Scientist: The target is a thioredoxin family protein from Burkholderiales, possibly just one domain of it.

Target sequence: MTRKHSLVLAATLLVSTWSHALTITPYSAETFATLQTAGAPVALHFHADWCPTCRAQAKSLDALKADPSLQLTVLSVDYDKETTLKKQLNVRSQSTFIVFRGVAEKARQIGETAPEAIRKTLGAAL

Starting binder, a 66-residue minibinder: RDFYYFMYRMRRKYPGNRAAYGMLYYYYYRYRNGMDLRDMYEQLREFMTEEERRMMEDMIEYFDPQ

This is the structural model for those sequences.
């Protein structure tokens, strides 16, 4: 029996290479607007190079990539450069997370570094 | 203990690290809102440069000496 069923199995291997659920990428106004228009869960992380708290938060975010339930994008915002965005959202401190579902703000926090605290804030968008 | 005078001293002692002055301002703000400076330092020092650690140690000595 010469069967040509082997071609079907090749497609199933591509499904097993899923991306990580939590994505961390630089902020841009275009990326943020696109995610909000799509109704997607998205977070802003206001990061400054001079901020050790922000560095600790970034380490916690990296660890949270292992949590498959956190299916959202975190945009890393340059706190020193994004003056218009900070005024629009009333952000007065680096180390701020703000979480949205589409255009709706769901939660924010400042200065918490523990992975569990950050997970709780991010989860408000899901 | 006067934060303006402390920052005057920091600008003289560390004139080339203007970005890190924001760090000192932020942690003074946290201190004024009830956070212990030593506890913050112990939690965060692994994320600090050597000069940032020295600046924080100067802040602790100035505002909360043993």
């Amino acid at each position: 029996m010469t069967r040509k069923h082997s071609l079907v199995l090749a497609a199933t291997l591509l499904v097993s290479t899923w991306s990580h659920a939590l994505t961390i990428t630089p902020y841009s106004a275009e990326t943020f607007a696109t995610l909000q228009t799509a109704g997607a869960p998205v977070a802003l992380h206001f990061h400054a190079d001079w901020c050790p708290t922000c560095r600790a938060q970034a380490k916690s975010l990296d660890a949270l990539k292992a949590d498959p339930s956190l299916q959202l994008t975190v945009l890393s915002v340059d706190y020193d450069k994004e003056t218009t965005l900070k005024k629009q959202l009333n952000v007065r401190s680096q180390s701020t997370f703000i979480v949205f579902r589409g255009v709706a703000e769901k939660a924010r926090q400042i200065g918490e570094t523990a992975p569990e605290a950050i997970r709780k804030t991010l989860g408000a968008a899901l | 203990r006067d934060f303006y005078y402390f920052m005057y001293r920091m600008r003289r002692k560390y004139p080339g690290n203007r970005a890190a002055y924001g760090m000192l301002y932020y942690y003074y703000y946290r201190y004024r809102n009830g956070m212990d400076l030593r506890d913050m330092y112990e939690q965060l020092r692994e994320f600090m440069t050597e000069e940032e650690r020295r600046m924080m140690e100067d802040m602790i000595e100035y505002f909360d000496p043993q």

What does the site look like?

Colleague: Target P52, T53, R55, A56 and K59 are helical, S95 and I110 lie in strands, and W50, D80, S93, Q94, G111 and T113 are in loops. Every structure and effect here comes from a computed prediction of the interface, not a measurement.

On the binder's second helix, A19 rests on target W50, Y26 meets target Q94 and hydrogen bonds to S95, and Y27 hydrogen bonds to target T53. Binder M23, Y27, L44, F47 and M48 surround target P52. Binder E46 and E52 form salt bridges with target K59 and R55, respectively.

Scientist: Is predicted binding better after F47M, M48S and E52A, or not?

Colleague: Not. It's far worse, with no reliable pose. Binder F47, in the third helix, covered target P52, R55, A56 and K59, and M48, in the next loop, also touched P52. Losing the ring, shrinking the methionine and removing the fourth helix's salt bridge probably strips too much away, though the blame can't be divided.

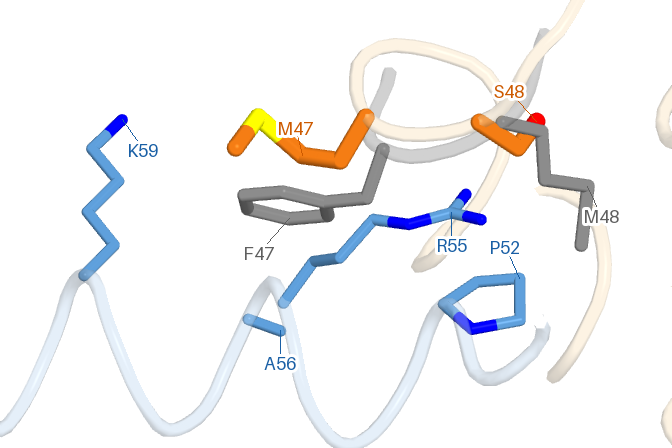
F47M and M48S overlaid on the earlier pose by target P52, R55, A56 and K59, with old side chains gray, new ones orange and target residues blue. These views use one predicted model apiece and draw its polar contacts as dashes; the description keeps to bonds found in a majority of the models.

Scientist: How would you classify M23A, L44Y and E52I for predicted affinity: enhancing, neutral or detrimental?

Colleague: Strongly detrimental, and the binder can't be placed with confidence. Binder M23 and L44 both lay against target P52. Alanine may leave a gap and tyrosine may crowd it, while isoleucine can't pair with target R55.

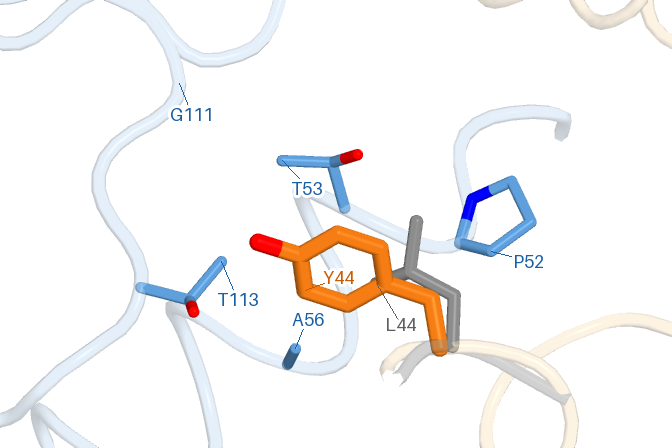
L44Y overlaid on the earlier pose, near target P52, T53, A56, G111 and T113.

Scientist: Y4R, A19G and G22P: good idea or bad idea for binding?

Colleague: Good idea, predicted affinity rises, and this becomes the working design. Binder position 19 now only grazes target W50, but P22 settles against it, where glycine hardly reached. Proline rings often stack well on tryptophan, which may explain the gain, though no mutation is isolated. Position 4, in the first helix, has no lasting target contact either way.

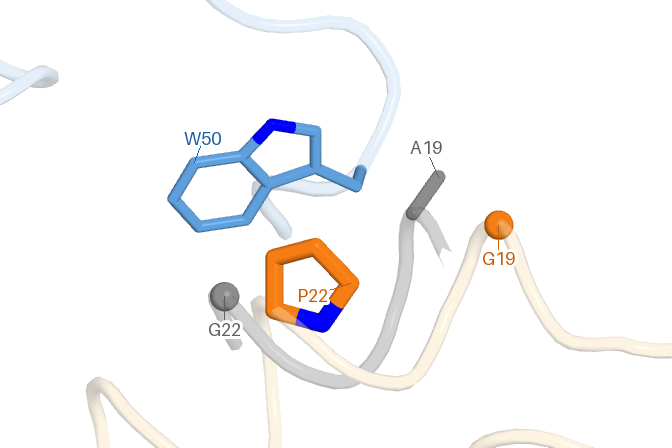
A19G and G22P beside target W50.

Scientist: If we make M23Y, E46D and E52Y, do we lose affinity?

Colleague: Yes, predicted affinity falls sharply, and no dependable pose emerges. A rigid ring replaces the flexible binder methionine on target P52, the acid that paired with target K59 gets shorter, and the one that paired with R55 disappears. Any of these could contribute.

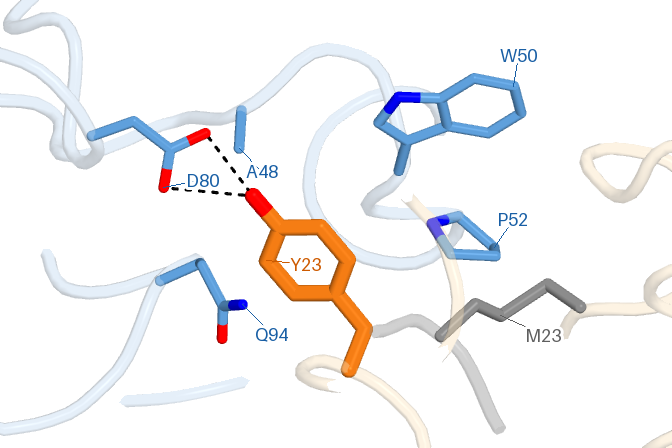
M23Y with target A48, W50, P52, D80 and Q94.

Scientist: Does Y25R improve binding, or not?

Colleague: No, the prediction is essentially unchanged, so the working design keeps Y25. This second-helix position makes no steady contact with the target as tyrosine or arginine.

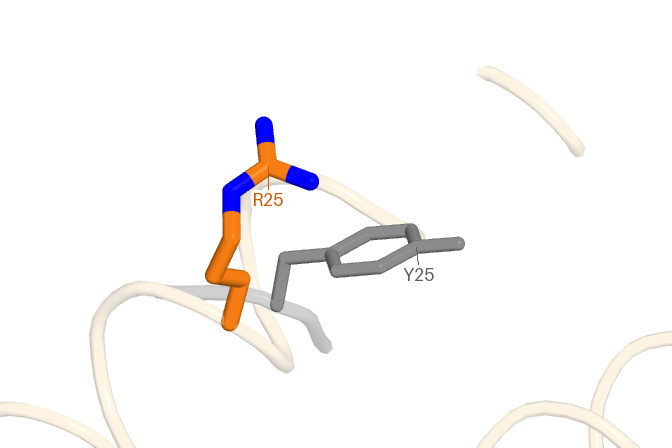
Y25R, with no target residue near enough to draw.

Scientist: Are L44I and E46A together enhancing, neutral or detrimental?

Colleague: Detrimental, as modelled. Binder I44 touches target P52 and T53 as leucine did, but A46 gives up the salt bridge to target K59, and binder Y27 loses its hydrogen bond to the T53 backbone. Those polar losses might account for the drop.

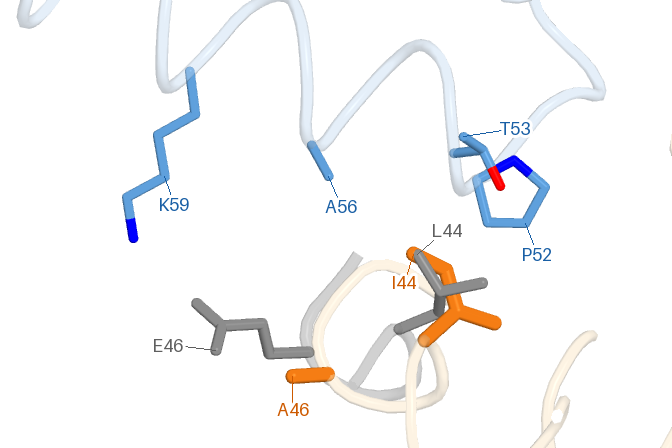
L44I and E46A with target P52, T53, A56 and K59.

Scientist: What about Y21K with L44I, a good idea or a bad one?

Colleague: A good one. Expected affinity goes up, and both mutations join the working design. The contacts don't explain why. Binder position 21, in the second helix, has no stable target contact before or after, and I44 only brushes target P52, T53, A56 and T113. Binder F47 slips off P52, and even the bridge from E46 to target K59 goes, so that bridge looks dispensable here.

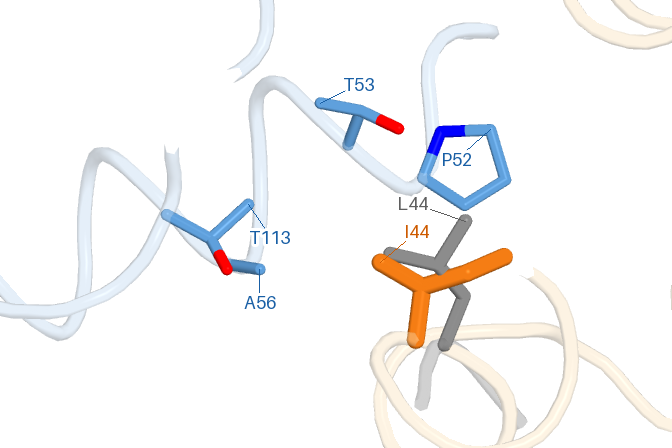
L44I among target P52, T53, A56 and T113.

Scientist: Do P22D and M23Y cost us affinity?

Colleague: Yes, a great deal in the prediction. Binder D22 still touches target W50, and Y23 spans W50 and P52. But binder Y26 leaves target Q94 and S95 for I110 and G111, and Y27 loses its bond to the T53 backbone. The bulkier residue at 23 may displace the helix, and aspartate is probably a poorer partner for tryptophan than proline is.

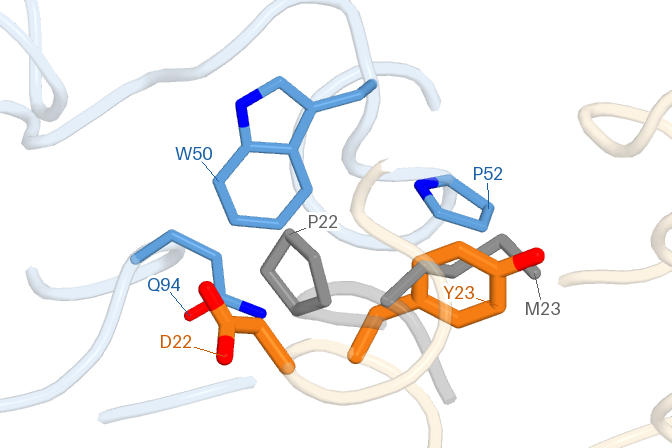
M23Y and P22D near target W50, P52 and Q94.

Scientist: On the current working design, is binding better after Y25R, or not?

Colleague: Better, yes, by the prediction, and R25 is carried forward. It still has no steady target contact, so the cause is unclear. The same mutation was neutral before Y21K and L44I, which suggests an indirect effect that depends on the rest of the binder.

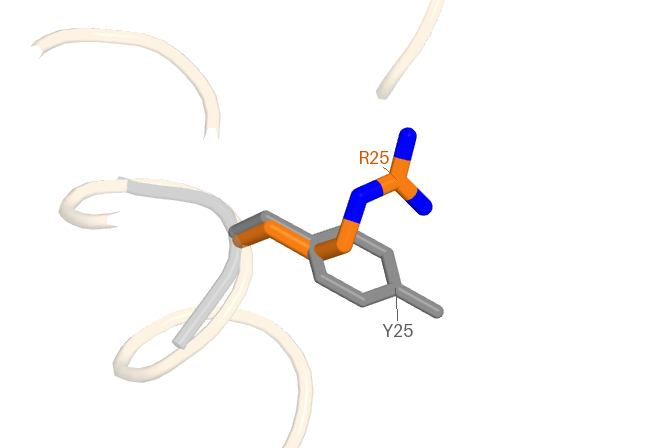
Y25R, without any target residue in drawing range.

Scientist: Classify M23L for me: enhancing, neutral or detrimental?

Colleague: Severely detrimental in the model. Leucine sits on target P52 as methionine did, yet binder Y27 loses its hydrogen bond to the target T53 backbone. Being hydrophobic seems insufficient here. Methionine's slender, unbranched chain may fit in a way that lets the neighboring tyrosine line up.

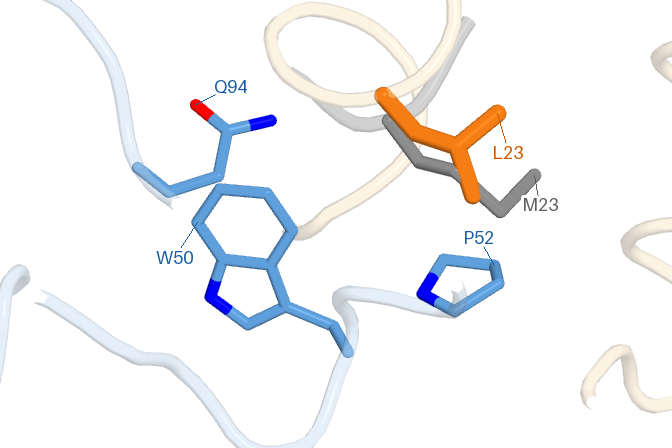
M23L with target W50, P52 and Q94.

Scientist: G19F plus I44Y: good or bad for binding?

Colleague: Bad; predicted binding drops steeply. Binder F19 leans on target W50, which glycine only skimmed, and Y44 trades target P52 for T53, A56 and T113. Binder Y27 gains contact with P52, and Q43 hydrogen bonds to target T113. Those additions don't explain a loss, though two large rings could strain the fit.

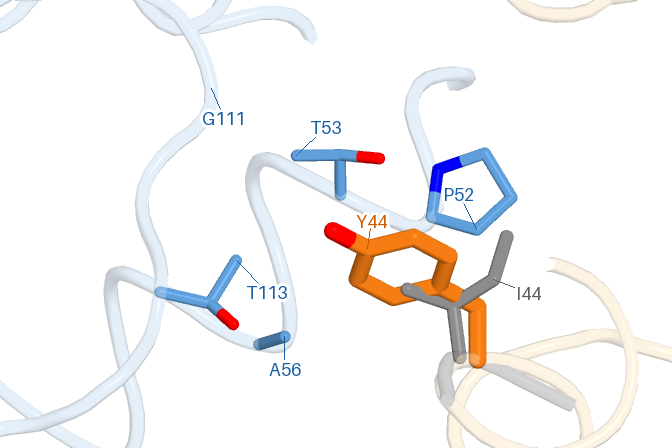
I44Y near target P52, T53, A56, G111 and T113.

Scientist: If we make G19A, P22V and E46Q, does affinity suffer?

Colleague: Yes, computed affinity falls a long way. Binder A19 and V22 both touch target W50, but valine may match its flat face less well than proline. Neutral Q46 also loses the salt bridge to target K59, which reappears in this working design's model. The causes can't be separated.

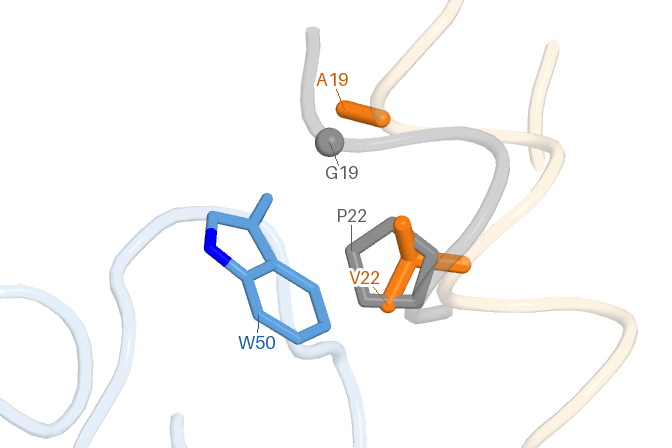
P22V and G19A beside target W50.

Scientist: Is binding better with Y27L and M48Y, or not?

Colleague: Not. It's predicted to be much worse, and the pose is uncertain. Binder Y27 hydrogen bonded to both the side chain and backbone of target T53, which leucine's side chain can't do. Tyrosine may also be too bulky for the spot binder M48 filled against target P52.

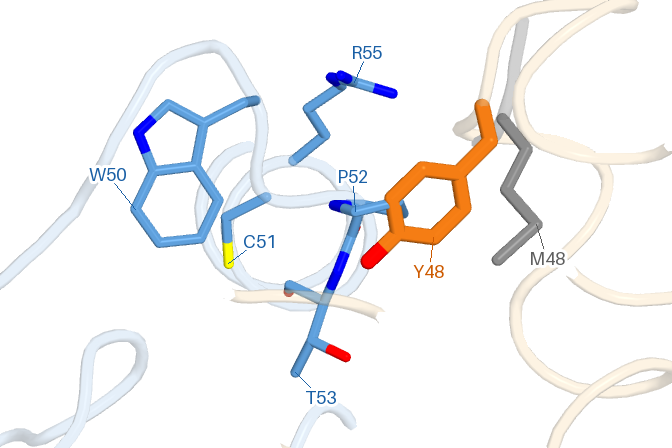
M48Y overlaid on the earlier pose, with target W50, C51, P52, T53 and R55.

Scientist: Where does G19R fall: enhancing, neutral or detrimental?

Colleague: Enhancing, as predicted, so the working design takes R19. Glycine had minimal contact with target W50, whereas arginine lies against the ring and forms a salt bridge with target D80. Alanine and phenylalanine touched W50 too, so the added charge pair is the likely advantage, although those two came with other mutations.

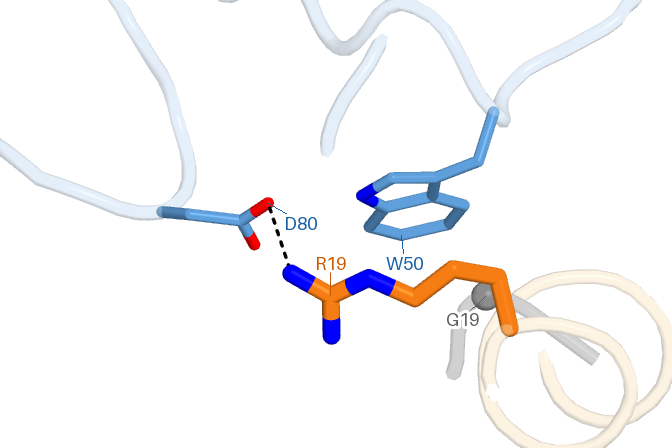
G19R with target W50 and D80.

Scientist: Is I44T a good idea or a bad idea?

Colleague: A bad idea; modelled binding drops. Binder I44 lightly touched target P52, T53, A56 and T113, while threonine settles on T53. Binder Y26 picks up contact with target T53 and S95, and Y27 with P52, so lost contact is no clear explanation. A smaller, polar residue may suit this partly enclosed spot less well.

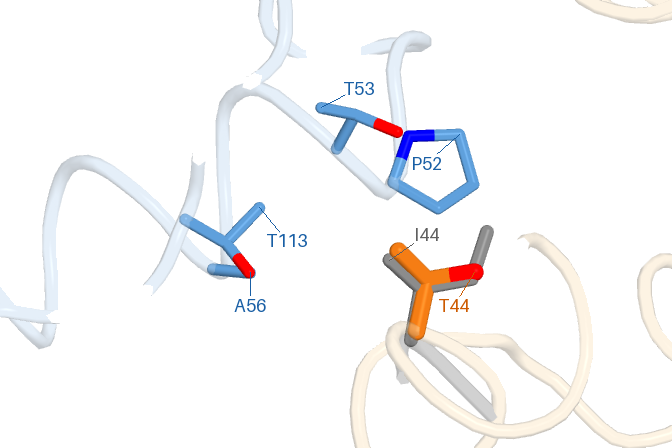
I44T among target P52, T53, A56 and T113.

Scientist: Would we lose affinity with M23Q, T49K and E52Q?

Colleague: Yes, the predicted loss is large. Binder Q23 moves from target P52 to W50, and K49, in the loop, drops threonine's faint contact with target R55. Binder Q52 gives up the R55 salt bridge, touching target P52 and bonding to the W50 backbone instead. Binder Y26 leaves target Q94 and S95, and Y27 loses its T53 backbone bond. The interface seems to shift, and new contacts, such as binder R30 with target G111, don't compensate.

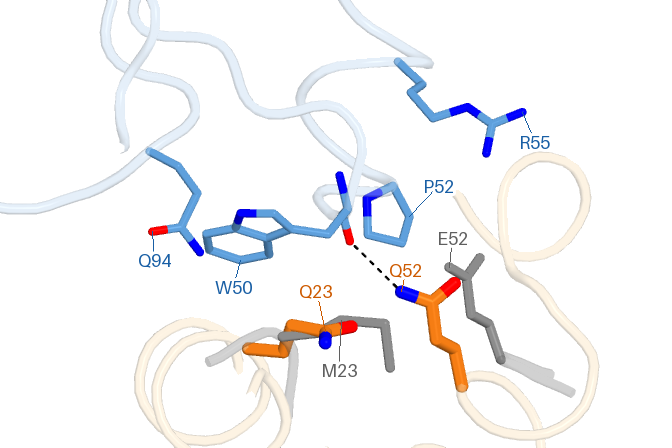
E52Q and M23Q with target W50, P52, R55 and Q94.

Scientist: And after E52L alone, is binding better or not?

Colleague: Not. The prediction is far worse. Leucine rests on target P52 in place of pairing with R55. Binder F47 loses its backbone hydrogen bond to R55, and P22 comes off target W50, although M23 gains contact there. The glutamate probably anchors this end of the interface, consistent with every design that replaced it faring badly.

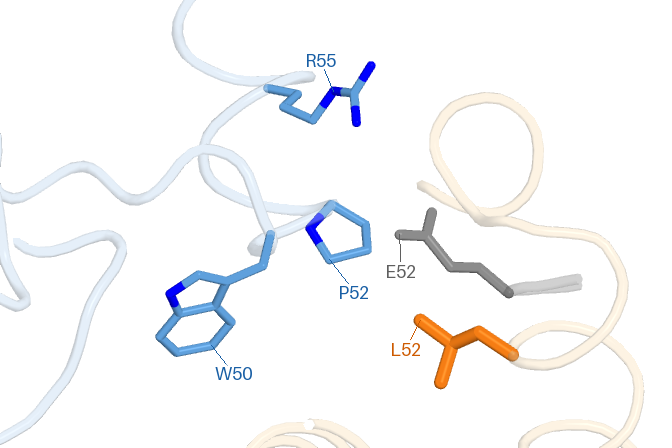
E52L near target W50, P52 and R55.

Scientist: How do you class Y27E with F47L: enhancing, neutral or detrimental?

Colleague: Heavily detrimental, according to the model. Binder E27 scarcely reaches target T53, and tyrosine's hydrogen bonds there are gone. L47 keeps phenylalanine's contacts with target R55, A56 and K59, including the backbone bond. That points toward position 27, though the smaller leucine may contribute.

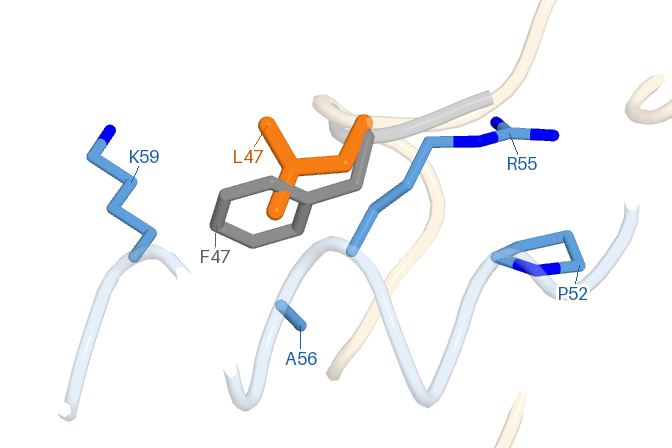
F47L with target P52, R55, A56 and K59.

Scientist: Which design is best overall?

Colleague: The working design as it stood after G19R. It differs from the start by Y4R, A19R, Y21K, G22P, Y25R and L44I, and is predicted to bind far better, with a confidently modelled interface.

Final sequence: RDFRYFMYRMRRKYPGNRRAKPMLRYYYYRYRNGMDLRDMYEQIREFMTEEERRMMEDMIEYFDPQ

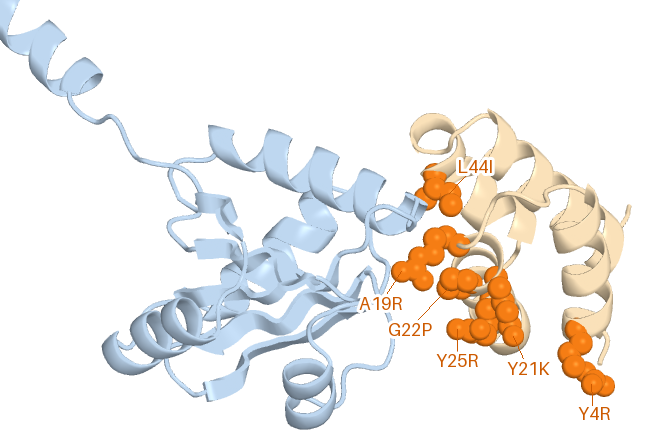
The final complex, with the target pale blue, the binder pale orange and side chains that differ from the start as orange spheres.

Scientist: So what does this target want from a binder?

Colleague: The predictions favor covering target W50 with a proline at binder 22 and an arginine at 19 that also reaches target D80. Around target P52 they favor flexible methionines at 23 and 48. Tyrosines at 26 and 27 supply hydrogen bonds to target S95 and T53, phenylalanine at 47 lies across target R55, A56 and K59, and glutamate at 52 pairs with R55. Position 44 does best with a medium-sized aliphatic side chain.

The cases for binder 19, 23, 44 and 52 include single mutations. Those for 22, 27, 47 and 48 rest on combined ones, and 26 was never varied. Positive residues at 4, 21 and 25 accompany predicted gains without steady target contact, for unclear reasons.

The predictions argue against replacing M23, even with leucine, removing the acid at 52, or putting threonine or probably a large ring at 44. They also disfavor disturbing the hydrogen bonds of Y26 and Y27, since designs that lost them fared worse even when they gained contacts elsewhere.